Side-chain edits in a minibinder for a bacterial DUF971 protein

The target is a bacterial DUF971 domain-containing protein: MNDRDRRMEQIIMPNAINLEDDAVVILWEDAHRSPFPHRYLRLRCPCANCVDEMSGKRTLDPDTVPKDVKAVDQLPAGKYGVQFLWTDAHYTGIYTYRVLRAACPCIICGESRAKANNSNGNSSETGGEIPGGDAS

The starting design is a 76-residue minibinder: QIFDRDFEELKRALRRLVVETRERLRRGRKPDEDWARILVRLANFLERQVDRGPEEDVRFLGMFLYRIFRRNFASQ

Predicted structure:
Amino acid sequence: MNDRDRRMEQIIMPNAINLEDDAVVILWEDAHRSPFPHRYLRLRCPCANCVDEMSGKRTLDPDTVPKDVKAVDQLPAGKYGVQFLWTDAHYTGIYTYRVLRAACPCIICGESRAKANNSNGNSSETGGEIPGGDAS
Amino acid sequence: QIFDRDFEELKRALRRLVVETRERLRRGRKPDEDWARILVRLANFLERQVDRGPEEDVRFLGMFLYRIFRRNFASQ
């Protein structure tokens, strides 16, 4: 099995994306549950207004995002992504499911990211192209 | 639906949606404060973008305004 086949077989799709009061909750097809705090996800918006396309660095000033920001609507964006409408009227970010799964805030996923960061972060064959690659 | 139309027809429908959104906010039964603020902001963004924004942005912004409008005014 080559790396391309692995990457294509590892696109995990959401079964549900629920906009709950305290979180955007994604239930994935592999039964994993990702409870994204609203502000956590808003601060990770990949759009060109939030991430510099040239450098890939985040340009969004967190102090411009209300503490109580929420996602209030969602629209599919292509086959593998979703766009959110935020209460600060921000709407331009397209979050791919790969990016959302990689950003899952649960303890297990957080520990996996911490280990990758300590070993210089980008050893995962499926995670090395984020964040700047999806900002467009 | 209006989003199945070609883009020029869609833009005309979206301009009407902006006007109708503003009219409903001035008259009739007002939505709660949070939704009214979102509706005002989306209508203002769409008005600025409908004739000069990229088609993809106009379509997403239009769809969001349409859905929030329906949520708040569909029974009127």

The site is a patch of target strands, spanning Val72 to Ala77 and Gln83 to Trp86, plus the adjoining loop that carries Thr87, Asp88, Ala89 and Tyr91. The binder's helix 3 lies mainly against the strands, while its helix 2 meets the loop and the target's Val72 and Leu85. Every structure and binding outcome here is computed, and none is measured. Each step edits the parent sequence, meaning the best design up to that point.

1. R67W, in helix 3, gives a much poorer predicted binder. The binder's Arg67 forms a salt bridge with the target's Asp73 and rests against Leu75, whereas the variant cannot be placed reliably on the target. Tryptophan is bulky and uncharged, so losing the charge pair is a plausible cause. Arg67 stays.

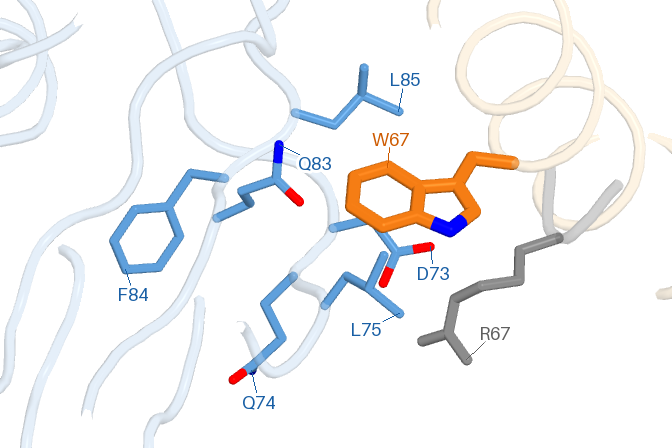
R67W near target Asp73 and Leu75, with the old side chain gray, the new one orange and target residues blue. In every panel, a dashed line is a polar contact in that particular model; the description keeps to bonds found in a majority of the models.

2. With F60R, also in helix 3, the modelled interface improves greatly. The binder's Phe60 lies against target Leu75, Ala77 and Gln83. Arg60 still touches Leu75 and Gln83, and adds a hydrogen bond to the latter. Arginine probably suits this mixed surface because its hydrocarbon stem can cover the leucine while its tip bonds to the glutamine. F60R enters the parent sequence.

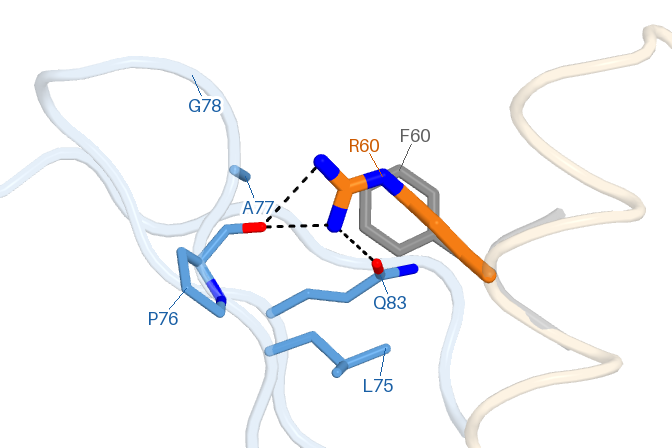
F60R beside target Leu75, Ala77 and Gln83.

3. D34T, in helix 2, makes a better predicted binder. The binder's Asp34 has no consistent partner, but Thr34 sits against the target's Thr87. A small neutral side chain with a methyl group is likely easier to fit against this loop than a strongly hydrated carboxylate. The edit is carried forward.

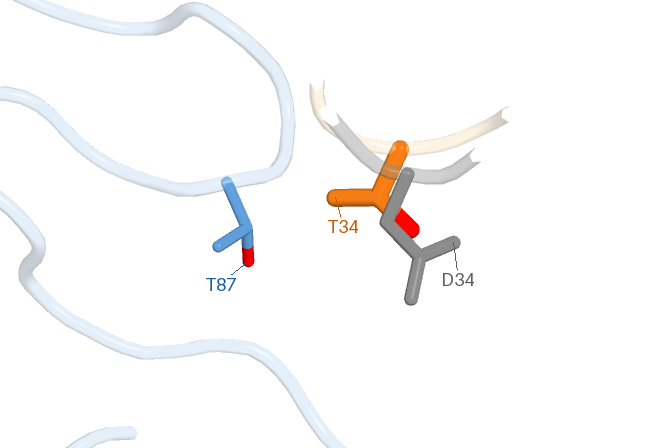
D34T next to target Thr87.

4. After F64R, the modelled interface deteriorates sharply. The binder's Phe64 reaches from helix 3 into the middle of the site, touching target Asp73, Gln74, Leu75, Gln83, Leu85 and Tyr91. With arginine there is no dependable binding arrangement, presumably because a charge is costly to bury between the leucines. Phe64 remains.

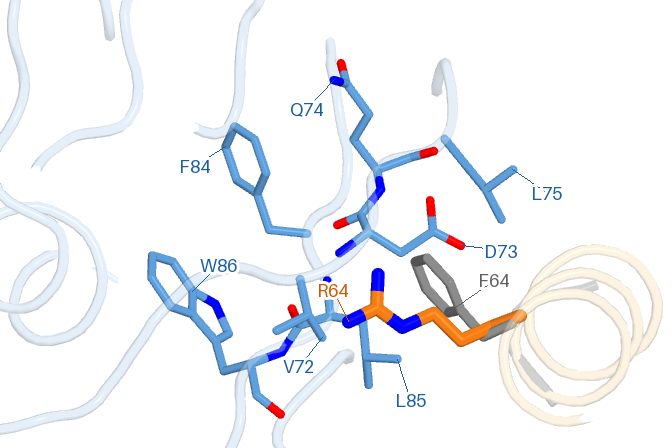
F64R overlaid on the earlier design's pose, near target Asp73, Leu75 and Leu85.

5. L42Y and R60Y together yield a far poorer predicted binder. In the parent sequence, Leu42 on helix 2 contacts target Leu85, while Arg60 touches target Leu75 and hydrogen-bonds to Gln83. The variant's placement is uncertain. Crowding at 42 and loss of the arginine at 60 could each contribute, and this step cannot separate them. Neither edit is kept.

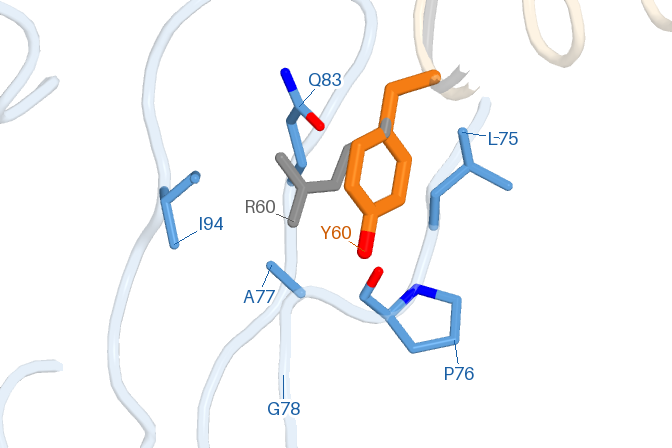
R60Y superimposed on the earlier pose, with target Leu75, Ala77 and Gln83.

6. Combining T34Y with I38W makes the modelled interface deteriorate severely. The binder's Thr34 and Ile38, a turn apart on helix 2, both lean on target Thr87, and no convincing complex emerges once they are replaced. There may be too little room for large rings beside the loop, though either edit could be responsible. Both are dropped.

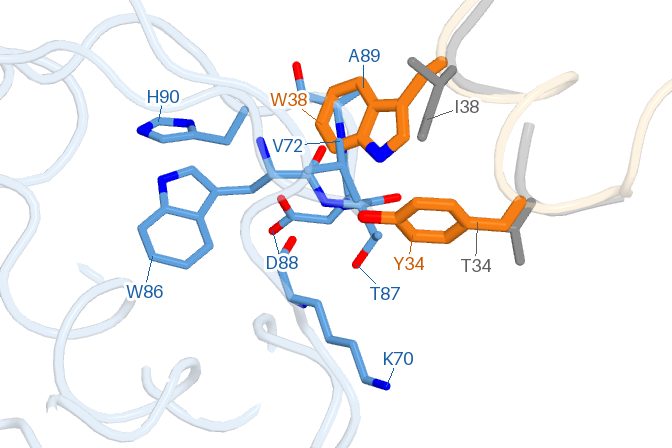
T34Y and I38W laid onto the earlier pose, around target Thr87, Asp88 and Ala89.

7. The variant with I38K and F64L is a much poorer predicted binder. It replaces the isoleucine beside target Thr87 and the ring over target Leu75 and Leu85, and its own contacts cannot be assigned with confidence. Leucine is hydrophobic but may cover the strands less fully than phenylalanine. The new charge at binder position 38 could also be the cause. The parent sequence stands.

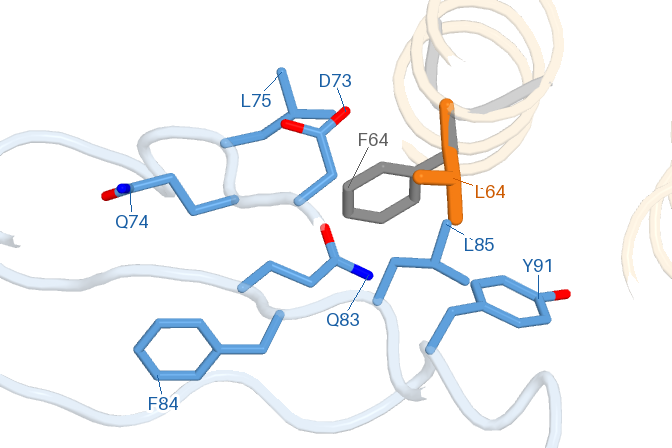
F64L overlaid on the earlier pose, among target Leu75, Leu85 and Tyr91.

8. F64N alone produces a far poorer predicted binder. The binder's ring no longer spans target Leu75, Leu85 and Tyr91, and the model finds no trustworthy fit. Since asparagine is neutral, the result with arginine in step 4 probably reflects lost nonpolar packing as well as any cost of charge. Phe64 is retained.

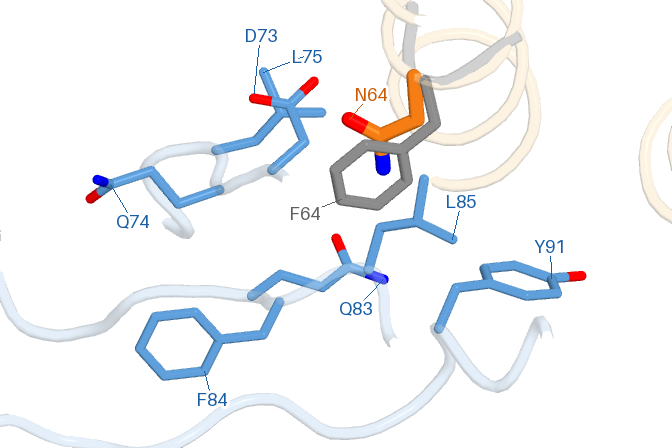
F64N placed on the earlier pose, with target Leu75, Gln83, Leu85 and Tyr91.

9. W35Q plus R41Q, both in helix 2, leaves predicted binding about the same. The binder's Gln35 gives up the tryptophan's contact with target Val72. Gln41 still touches target Ala89 but lacks the arginine's hydrogen bond to the Asp88 backbone. Elsewhere, binder Ile38 and Arg71 gain packing against target Leu85 and Asp73 respectively, while binder Arg67 loses a hydrogen bond to the target's Gln74 backbone. Either the lost contacts matter little or the gains offset them. The edits are not adopted.

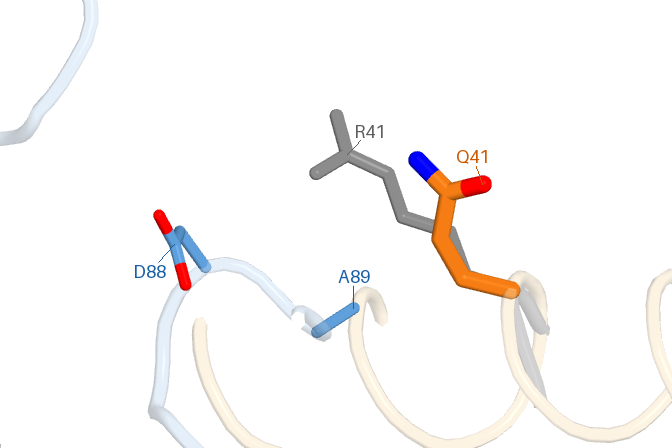
R41Q beside target Asp88 and Ala89.

10. With F45I, in helix 2, the modelled interface is about as good as before. The binder's Phe45 contacts target Tyr91 in the parent sequence, and so does Ile45, suggesting that this contact does not need a ring. Binder Ile38 picks up target Leu85, while binder Arg41 and Arg67 lose their hydrogen bonds to the target backbone. The parent sequence is unchanged.

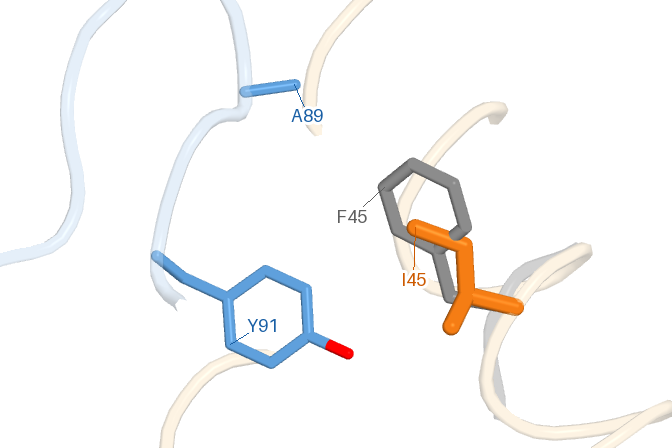
F45I near target Ala89 and Tyr91.

11. F45W results in a much poorer predicted binder. The binder's Trp45 meets target Tyr91 as phenylalanine does, and binder Arg41 loses its bond to the target's Asp88 backbone. That bond also disappears in steps 9 and 10 with no net penalty, so the contacts do not explain the drop. The larger ring may simply fit badly, and it is not kept.

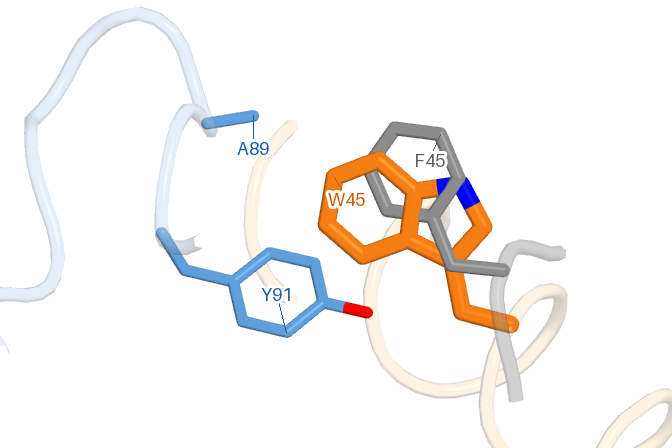
F45W near target Ala89 and Tyr91.

12. On making L42F, the modelled interface deteriorates greatly. The binder's Leu42 touches target Leu85, and Phe42 extends to Ala89 and Tyr91 as well, but binder Ile68 loses its own contact with Leu85. The ring may reach its new partners by disturbing how the two helices share that leucine, which would also fit the tyrosine result in step 5. Touching more residues need not mean fitting better. Leu42 stays.

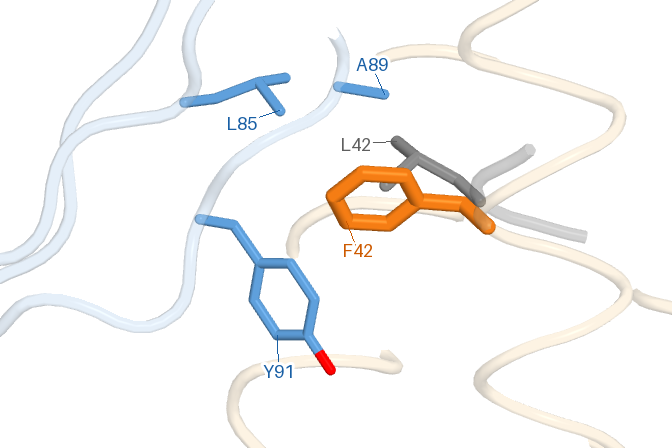
L42F among target Leu85, Ala89 and Tyr91.

13. F45L paired with F64G gives a far poorer predicted binder. The original rings contact target Tyr91 and, for binder Phe64, the strands too, and without them the binding geometry is unresolved. Glycine offers no side chain and tends to destabilize helices. Steps 4 and 8 make it the likelier cause, although F45L is not tested alone. Both edits are discarded.

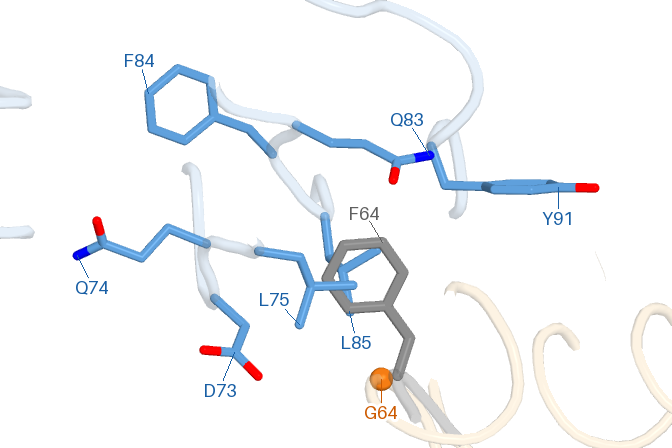
F64G with target Leu75, Gln83, Leu85 and Tyr91.

14. D6P makes no appreciable difference to predicted binding. Binder position 6 lies in a loop near the N-terminus, where neither aspartate nor proline keeps contact with the target. Loops often accommodate proline more easily than helices do, which may explain the tolerance. Asp6 is left in place.

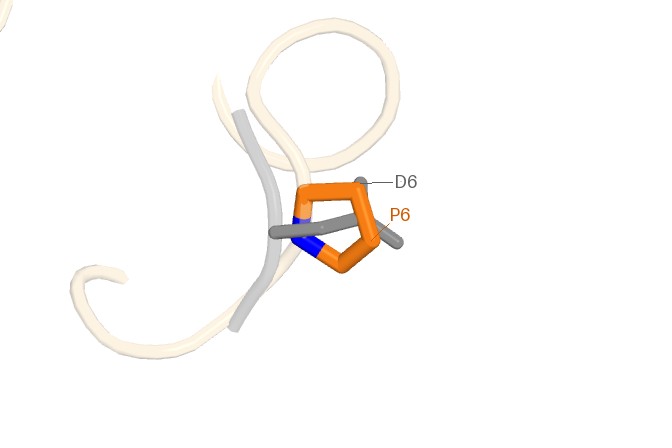
D6P in the binder, with no target residue close enough to draw.

15. With F45H and R60K, the modelled interface deteriorates. The binder's His45 only grazes target Ala89, in place of phenylalanine's contact with Tyr91. Lys60 preserves the contact with target Leu75 and the hydrogen bond to Gln83, and adds a bond to the Pro76 backbone. Binder Arg67 loses its bond to the target's Gln74 backbone. Losing the Tyr91 contact is a plausible cause, but the two edits are not separated, and neither is carried forward.

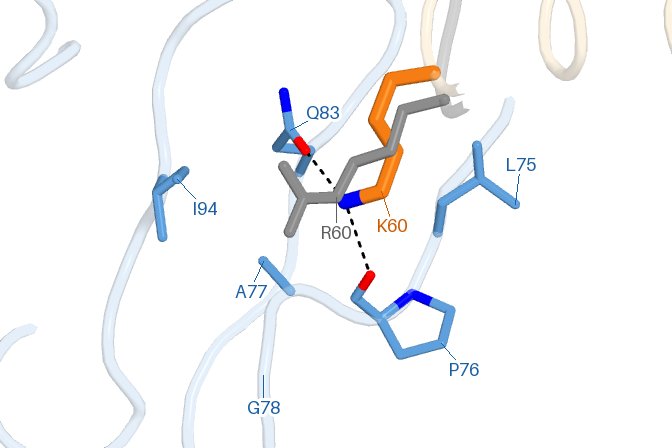
R60K beside target Leu75, Pro76 and Gln83.

16. R71F, in helix 3, is a poorer predicted binder than the parent sequence. The binder's Arg71 hydrogen-bonds to the backbone of target Val72, while Phe71 finds no lasting contact. This spot seems to favor a long side chain that can donate a hydrogen bond, which phenylalanine cannot do. Arg71 remains.

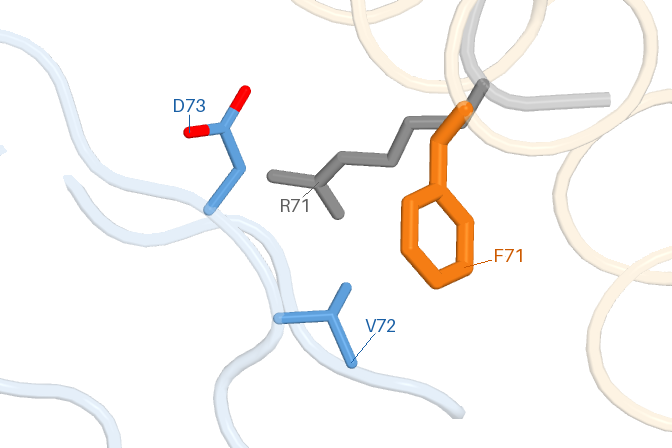
R71F near target Val72 and Asp73.

17. R67K together with R71Y makes a poorer predicted binder. The binder's Lys67 keeps arginine's salt bridge to target Asp73 and its hydrogen bond to the Gln74 backbone, and also packs against Asp73. Tyr71 loses the bond to target Val72 and gains nothing steady. The resemblance to step 16 points toward position 71, without proving that lysine at 67 is harmless. Both arginines stay.

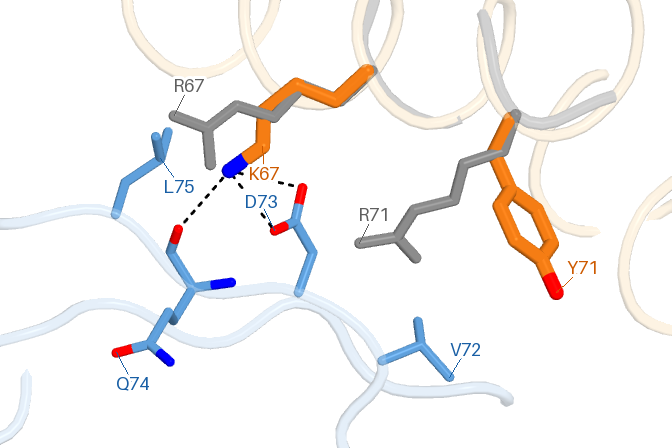
R67K and R71Y alongside target Val72, Asp73 and Gln74.

18. With R41K and F45D, the modelled interface improves. The binder's Lys41 stays against target Ala89 but lacks arginine's bond to the Asp88 backbone. Asp45 retains contact with target Tyr91 and adds a hydrogen bond to it, a natural pairing for a carboxylate and a tyrosine hydroxyl. Binder Ile38 gains target Leu85 and Ala89, and binder Leu42 gains Tyr91, while binder Arg67 loses its bond to the target's Gln74 backbone. A smaller residue at 45 may let helix 2 settle more snugly, but the credit belongs to the pair. Both edits are kept.

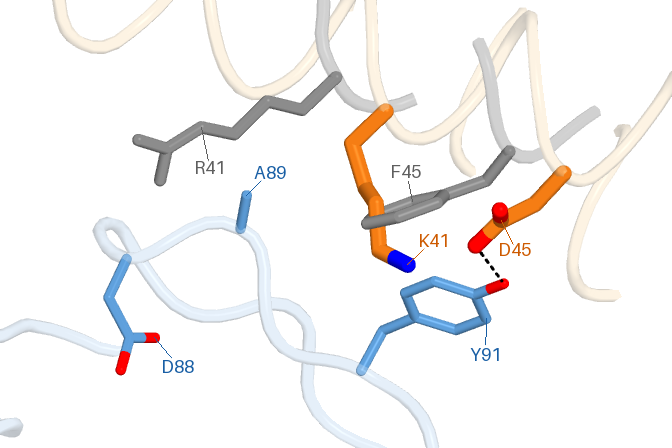
R41K and F45D beside target Asp88, Ala89 and Tyr91.

The best design of the series carries D34T, R41K, F45D and R60 in place of Phe60 (F60R). It is a far better predicted binder than the start, and its interface is modelled with confidence.

Its sequence is: QIFDRDFEELKRALRRLVVETRERLRRGRKPDETWARILVKLANDLERQVDRGPEEDVRRLGMFLYRIFRRNFASQ

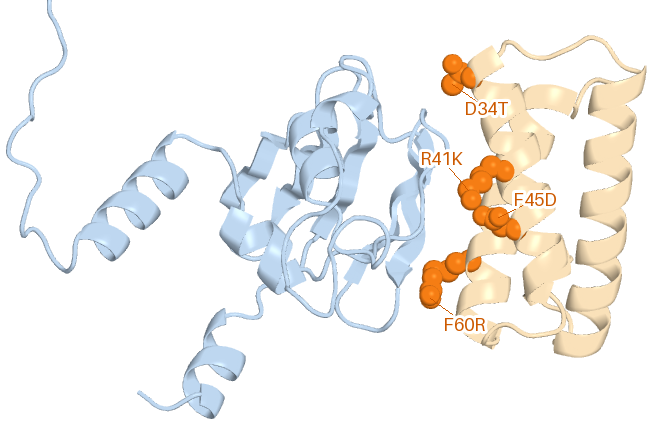
The whole final complex, with the target pale blue, the binder pale orange and side chains that differ from the start as orange spheres.

Against this target, the predictions favor a closely fitted hydrophobic center with polar partners around it. At the center, binder Phe64 spans target Leu75, Leu85 and Tyr91, and a moderately sized hydrophobic residue, leucine, suits binder position 42. The binder's Ile38, Leu61, Met63 and Ile68 add packing around them, though none is tested individually.

Around that center, helix 3 does best with long hydrogen-bond donors: binder Arg60 for target Gln83, positively charged Arg67 for target Asp73, and Arg71 for the target's Val72 backbone. Helix 2 does best with a compact Thr34 against target Thr87, and with Lys41 and Asp45 together facing target Ala89 and Tyr91. Binder positions 6, 35 and 41 appear more tolerant of change.

The predictions argue against replacing binder Phe64, enlarging Leu42 to an aromatic residue, putting tryptophan at 45, placing large rings at 34 and 38 together, or using aromatic residues instead of the arginines at 60, 67 and 71.